Researcher: The target is a minor capsid protein from Bacillus, possibly just one domain of it, and the binder is a 94-residue minibinder.

Target sequence: MDFPDRLIDHIERNMNLYSTILVPMLQEGNSIALTPIPSSDAENVYYMDGSIEKTYRFQILVKHKQQFVGYNSLLQIGEFLSGLQEDEVQSSDNSFEFIKCNVSATPNFLGKSEQQEYVYASTFDAELFIKAREEK

Starting binder sequence: SKLSKFGKNKKEVAKKGLKSILNNKEPDSDDYKQIVDILREMLKEGEGDKDLISELVEVYDYMKENKESMSFKEKRDLNEKWISLTKKIYKVMQ

Modelled complex:
């Protein structure tokens, strides 16, 4: 399922950020990363036709020497993601349909790096719909 | 010939299947079909709440026939109706 890659492409096309969004972790210097969060299949909704509604949970981390630059970038990403319309993020291989994205945790301060960079993280839930593929 | 213990076993399978759906325990399409097939047989034998079981079977048939043309939102609405009917039928079968 290519959702994280398609989401990152969509963010980068529509926002002017100080860094590309890396997976799965931050790099040296000012950077931004998307980290998938393990989720349980217990949150899935199973449909009569074999379709599945799945919650894809992830963090976005920002690191920047200027506190407000990282923090505000993360707030702007959250506003952008919360405003996404159904199907606005499209799979290249039909592995998902995008429903919506919510901010499940607003930015939280994680600390400073040794280079005095401020690190924040925010948590998001994306609802995805996966059509049944097997007919028998 | 068949108002017997054999029909009782099918009813228990259907009841367990409905409970599994309500607990969201990953039923696949074969599990749904098995449950619906038993419920159709209950309708033929005059078992259970005819109106509720008939409506639930109709929801399943509509989803099956139209799954390729339905949007996510339509499927969600139909699935919520299915769950509501399943709760009612399970309660009556207690």
């Amino acid at each position: 399922m290519d959702f994280p890659d398609r989401l990152i492409d969509h963010i980068e096309r529509n926002m002017n950020l100080y860094s590309t969004i890396l997976v799965p972790m931050l790099q040296e210097g000012n950077s931004i990363a998307l980290t998938p969060i393990p989720s349980s299949d217990a949150e899935n909704v199973y449909y009569m036709d074999g379709s599945i509604e799945k919650t894809y949970r992830f963090q976005i981390l920002v690191k920047h020497k200027q506190q407000f630059v990282g923090y505000n970038s993360l707030l702007q990403i959250g506003e952008f993601l919360s405003g996404l319309q159904e199907d606005e993020v499209q799979s290249s291989d039909n592995s998902f349909e995008f429903i919506k994205c919510n901010v499940s945790a607003t930015p939280n301060f994680l600390g400073k790096s040794e280079q005095q960079e401020y690190v924040y993280a925010s948590t998001f839930d994306a609802e995805l719909f996966i059509k049944a593929r097997e007919e028998k | 010939s068949k108002l017997s213990k054999f029909g009782k076993n099918k009813k228990e399978v259907a009841k367990k299947g409905l409970k599994s759906i309500l607990n969201n325990k990953e039923p696949d399409s074969d599990d749904y079909k098995q449950i619906v097939d038993i419920l159709r047989e209950m309708l033929k034998e005059g078992e259970g709440d005819k109106d509720l079981i008939s409506e639930l079977v109709e929801v399943y048939d509509y989803m099956k026939e139209n799954k390729e043309s339905m949007s996510f939102k339509e499927k969600r609405d139909l699935n919520e109706k299915w769950i509501s009917l399943t709760k009612k039928i399970y309660k009556v079968m207690q």

Where do they meet?

Modeller: The site centres on the target's strand residues Y46 and Y47 and the loop residues M48 and D49 that follow, with E53, I99 and F129 on nearby strands. The binder faces it with a loop and helices 2, 3 and 4. All structures and effects on binding described here come from computation, not experiment.

Researcher: Each trial alters the best design so far, the parent. What does E26R do in the binder's loop?

Modeller: E26 lies against target Y46, close to the like charge of target D41. The variant ranks about level with the parent. Arginine touches both residues, while binder V59 loses contact with target M48. Relieving the repulsion apparently brings no net benefit, so E26 stays.

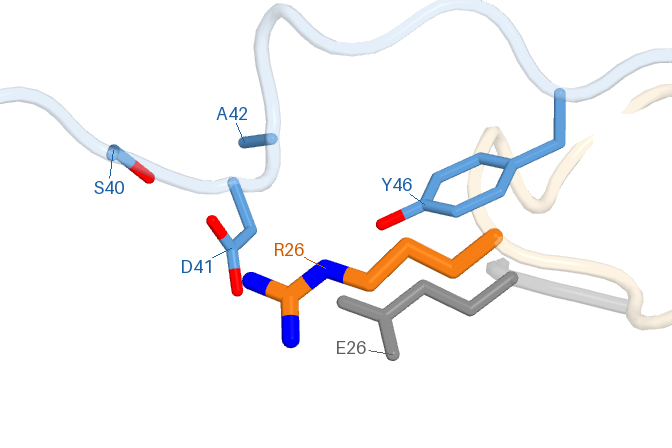
E26R near target S40, D41, A42 and Y46, with the old side chain gray, the new one orange and target residues blue. In every panel, a dashed line is a polar contact in that particular model; the text goes by what most predictions agree on, which may be fewer bonds.

Researcher: And K25E, next door?

Modeller: K25 has no lasting contact with the target. Reversing its charge is predicted to improve binding, and the change is carried forward. Glutamate finds no steady partner either, so the contacts do not explain the gain.

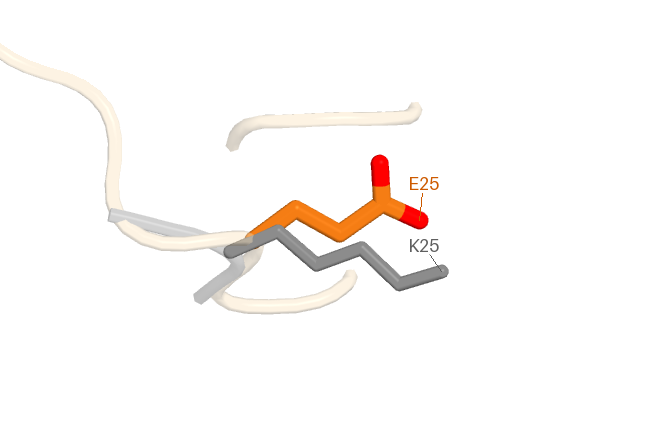
K25E, with no target residue near enough to draw.

Researcher: What about S29T in helix 2, together with K75Y and R76D in helix 4?

Modeller: S29 grazes target M48, D49 and G50. K75 rests against target Y47 and F129 and forms a salt bridge with D49, while R76 also touches Y47. This variant ranks far lower and is dropped. It has no reliable modelled placement on the target. Removing positive charge near an acidic patch may be the trouble, but no single change can be blamed.

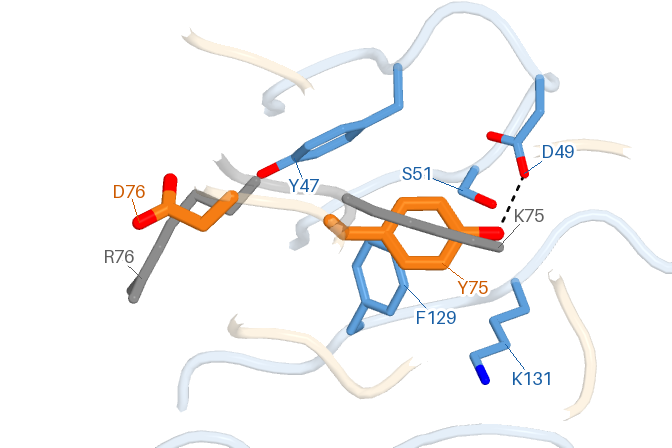
K75Y and R76D with target Y47, D49, S51, F129 and K131.

Researcher: How do E26M, Y60W and K75R fare together?

Modeller: E26 touches target Y46, Y60 in helix 3 meets target M48, and K75 pairs with target D49. The combination is predicted to bind more weakly, so the parent stands. Methionine and tryptophan keep the contacts with Y46 and M48, but arginine pairs with target E97 instead. Binder K67 also leaves D49, and hydrogen bonds to the target backbone rearrange. Deserting D49 is a plausible cost, though the trial does not separate the changes.

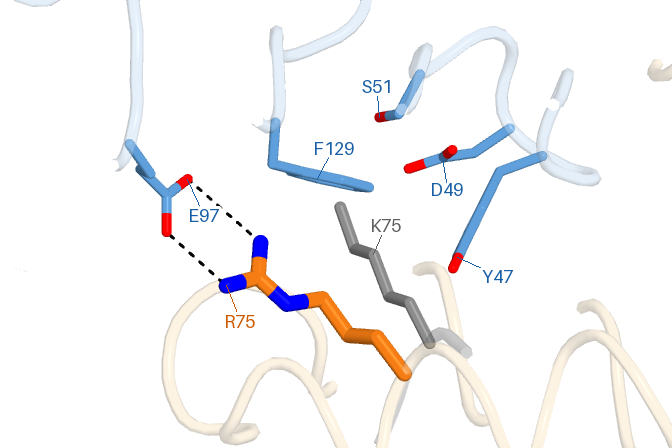
K75R with target Y47, D49, S51, E97 and F129.

Researcher: What happens with Y60G alone?

Modeller: The tyrosine ring lies against target M48. Replacing it is predicted to impair binding severely, and Y60 is retained. Glycine hardly reaches M48, and binder M63 loses its contact there too. The ring probably helps bury the nonpolar methionine, and glycine, being flexible, may also destabilize helix 3.

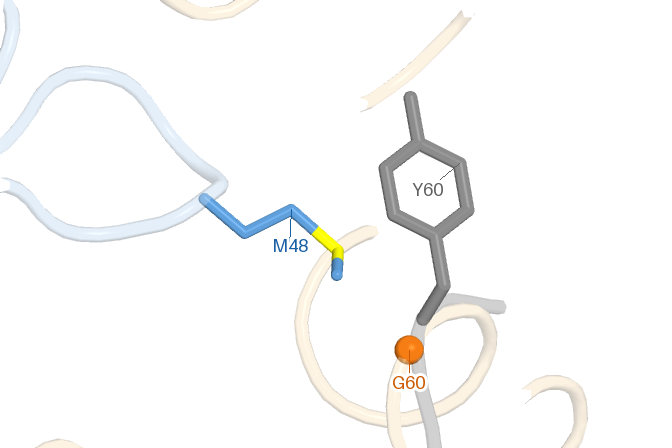
Y60G beside target M48.

Researcher: Further along helix 3, what does E68K do?

Modeller: In this parent, E68 has no regular partner on the target. Predicted binding is essentially unchanged, and the change is not kept. Lysine reaches target E134, but a contact so near the chain's end may be too exposed or mobile to matter.

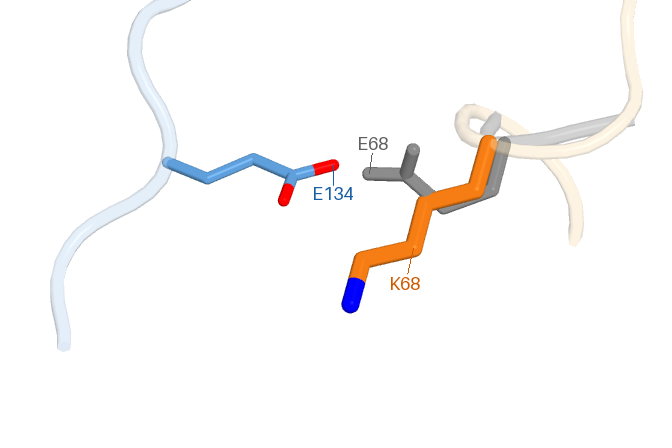
E68K beside target E134.

Researcher: Back in the loop, how does E26I compare?

Modeller: It removes the glutamate beside target Y46 and D41, and ranks about the same, leaving the parent in place. Isoleucine only brushes Y46, and binder N24 trades a hydrogen bond with the backbone of target A42 for one with that of Y46. As with arginine, losing the negative charge seems to count for little.

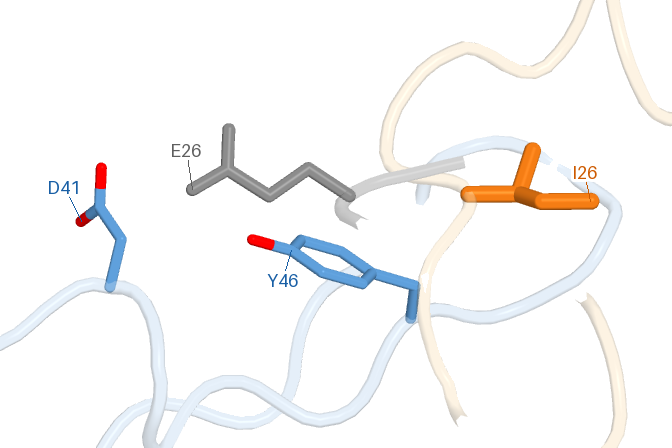
E26I with target D41 and Y46.

Researcher: And K75I by itself?

Modeller: K75 lies along target Y47 and F129, with its charged tip at D49. With isoleucine, the design is predicted to bind much more weakly, so lysine stays. The new side chain still meets both rings and also target K131, but cannot form the salt bridge. Among other shifts, binder D30 approaches the like charge of target E135, and K67 gains hydrogen bonds to the target. Nonpolar contact seems a poor substitute for pairing with D49, a pairing also missing from the K75R variant and impossible for tyrosine.

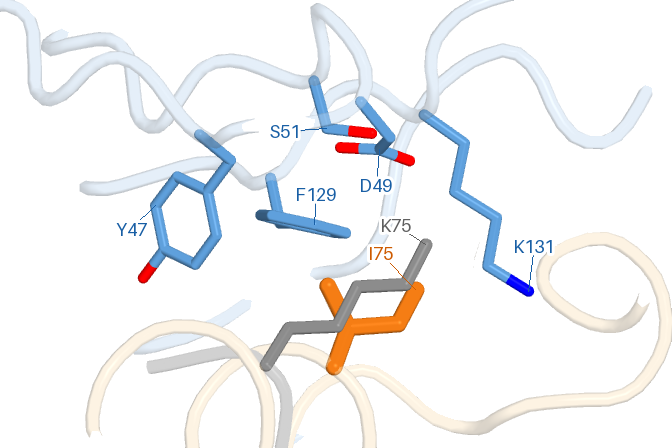
K75I with target Y47, D49, S51, F129 and K131.

Researcher: What comes of M63Y in helix 3?

Modeller: M63 sits against target M48 and D49. The tyrosine variant ranks higher and becomes the parent. Y63 touches the same residues, but its surroundings adjust. Binder K67 takes over the D49 salt bridge from K75, which also leaves target Y47. Binder Y32 moves its hydrogen bond from the backbone of target Y46 to that of Y47, and reaches G50. The broader ring may seat this target loop better, with D49 still paired to a lysine.

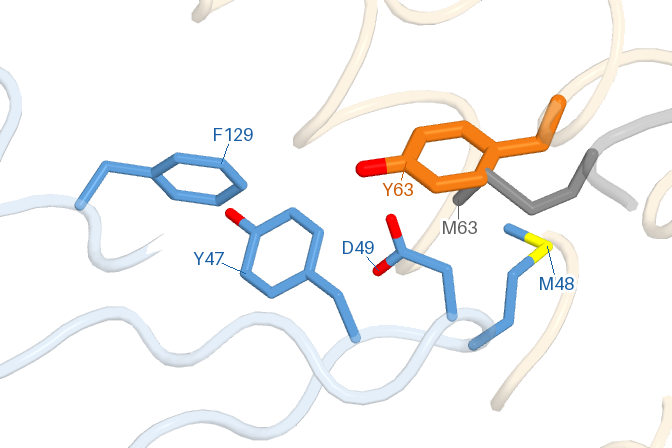
M63Y with target Y47, M48, D49 and F129.

Researcher: How does E68N do on that parent?

Modeller: Here E68 forms a salt bridge with target K131. The ranking hardly moves, and glutamate remains. Asparagine makes only glancing contact with K131, suggesting that the bridge is worth little, as is common for charge pairs exposed to water.

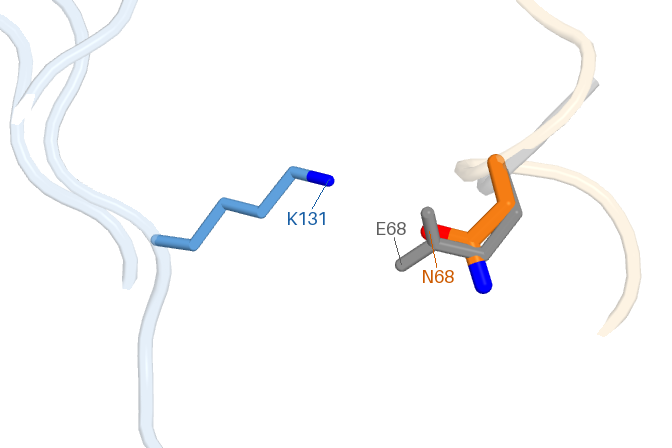
E68N beside target K131.

Researcher: What about W82V in helix 4?

Modeller: W82 is among the side chains around target M48. The variant is predicted to bind about as tightly as the parent and is not adopted. Valine still reaches M48. Binder V59 loses that contact and Y32 loses its hydrogen bond to target Y47, while S29 gains contact with target D49. A smaller nonpolar group appears sufficient at position 82.

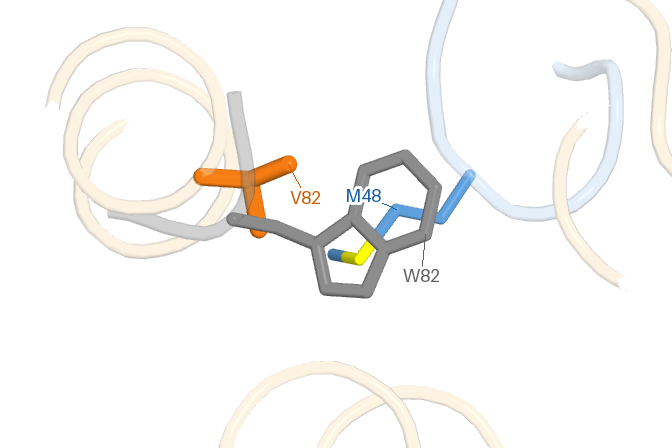
W82V beside target M48.

Researcher: And D28A in the loop?

Modeller: D28 only skims target G50. Alanine makes no appreciable difference to the ranking, so the parent continues. It has no steady target contact. Elsewhere, binder Y32 and N79 lose hydrogen bonds to the target backbone, while Y63 and L78 gain contacts with target Y47 and M48 respectively. These shifts may offset each other.

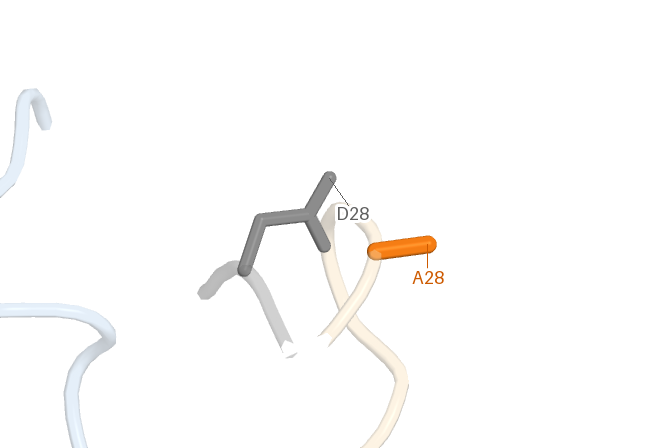
D28A, with no target residue within drawing range.

Researcher: What does E26M do without its earlier companions?

Modeller: E26 still lies on target Y46 near D41. The two designs rank about equally, and the change is left out. Methionine has no lasting partner, and binder N24, P27 and Y32 give up some contacts, though Y32 adds one with target D49. This hints that E26M was not what hurt the earlier combination, although the parent now differs.

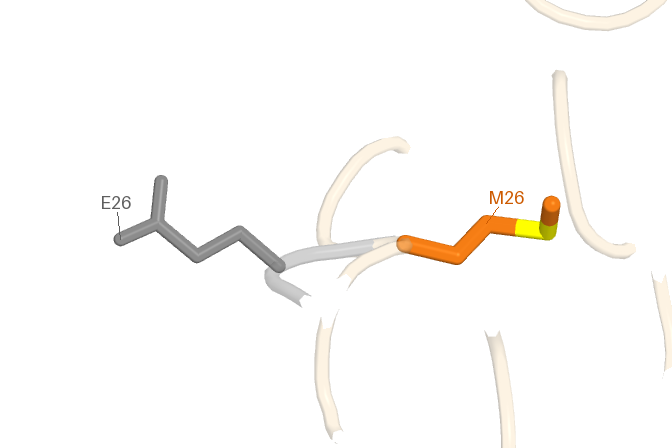
E26M, with the old binder laid onto the new pose and no target residue close enough to show.

Researcher: And E26Q?

Modeller: This swaps the acid beside target Y46 and D41 for a neutral amide of similar shape. Predicted binding stays much the same, and E26 is kept. Glutamine preserves the Y46 contact. With arginine, isoleucine, methionine and glutamine all ranking near glutamate, this position seems to care little about charge or shape.

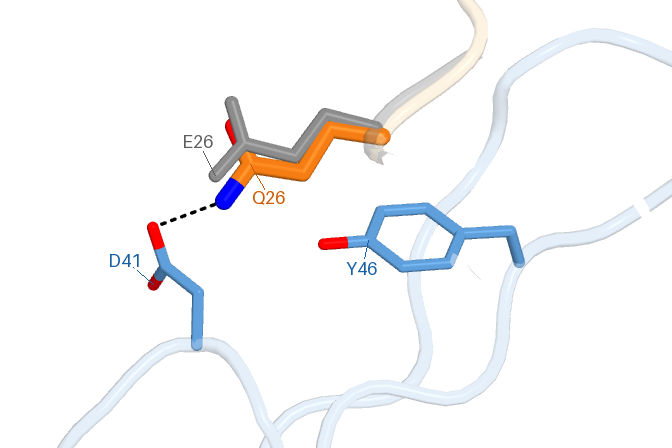
E26Q with target D41 and Y46.

Researcher: How do P27L, K64M and R76K fare together?

Modeller: P27 in the loop rests on target Y46, K64 in helix 3 has no steady partner, and R76 in helix 4 now forms salt bridges with target E53 and E127. The variant is predicted to bind more tightly, and all three changes are carried forward. L27 just brushes target G50, M64 lies against D49, and K76 keeps the bridge to E53 alone. Binder E26 also no longer sits near target D41. Extra cover for D49 may help, but the gain belongs to the set.

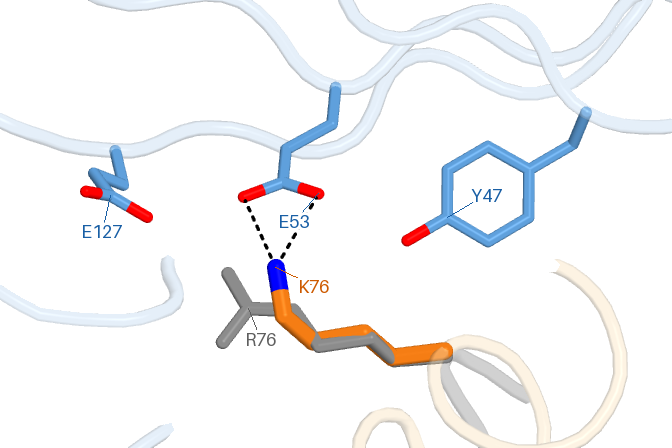
R76K with target Y47, E53 and E127.

Researcher: What about N24I, Y32W and F72V together?

Modeller: N24 in the loop hydrogen-bonds to the backbone of target A42 and N44. Y32 in helix 2 bonds to the backbone of target Y47 and lies along Y47 to G50. F72 in helix 4 covers target E53, I99 and F129. This design ranks far lower and is set aside. I24 touches Y46 and W32 touches M48, but those hydrogen bonds vanish, as does the one from binder N79 to M48. V72 keeps I99 and meets target E86, but leaves E53 and F129. Lost hydrogen bonds and lost aromatic contact could both contribute, in unknown shares.

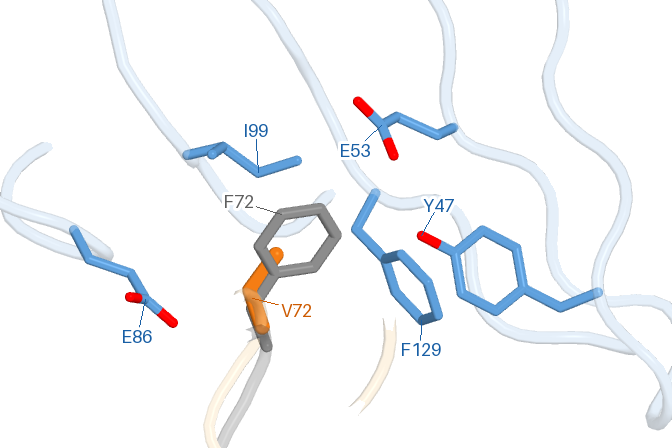
F72V with target Y47, E53, E86, I99 and F129.

Researcher: Which design ranks highest overall?

Modeller: The one carrying K25E, P27L, M63Y, K64M and R76K. It is predicted to bind far more tightly than the start, with a confidently modelled interface.

Its sequence: SKLSKFGKNKKEVAKKGLKSILNNEELDSDDYKQIVDILREMLKEGEGDKDLISELVEVYDYYMENKESMSFKEKKDLNEKWISLTKKIYKVMQ

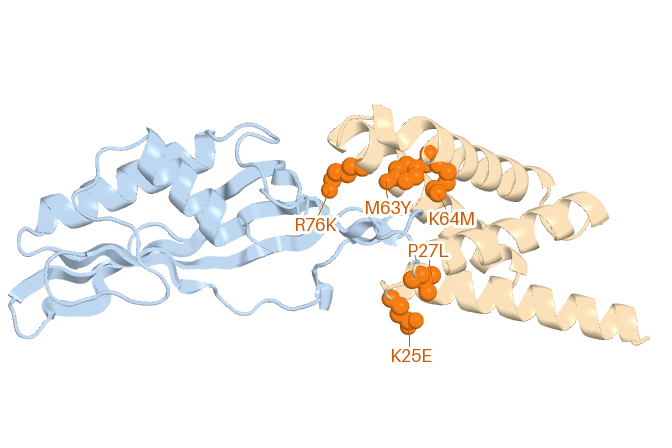
The final complex, with the target pale blue, the binder pale orange and side chains that differ from the start as orange spheres.

Researcher: So what does this target want from a binder?

Modeller: The predictions favor a nonpolar enclosure for target M48, built from binder Y32, V59, Y60, Y63 and W82. Tyrosine is preferred to methionine at 63 and strongly to glycine at 60, whereas 82 tolerates valine. They also favor a lysine paired with target D49, supplied first by binder K75 and later by K67.

The best design also places binder F72 on target I99 and F129, M64 against D49 and K76 beside E53, while the polar side chains of binder N24, Y32 and N79 hydrogen-bond to the target backbone. These features look worth preserving, though no trial isolates them. Glutamate is favored over lysine at binder position 25 for no evident reason, and the changes tried at 26, 28 and 68 make little difference.

The predictions argue against stripping the side chain from position 60, leaving target D49 without a positive partner, or giving up the backbone hydrogen bonds and the ring at 72 together.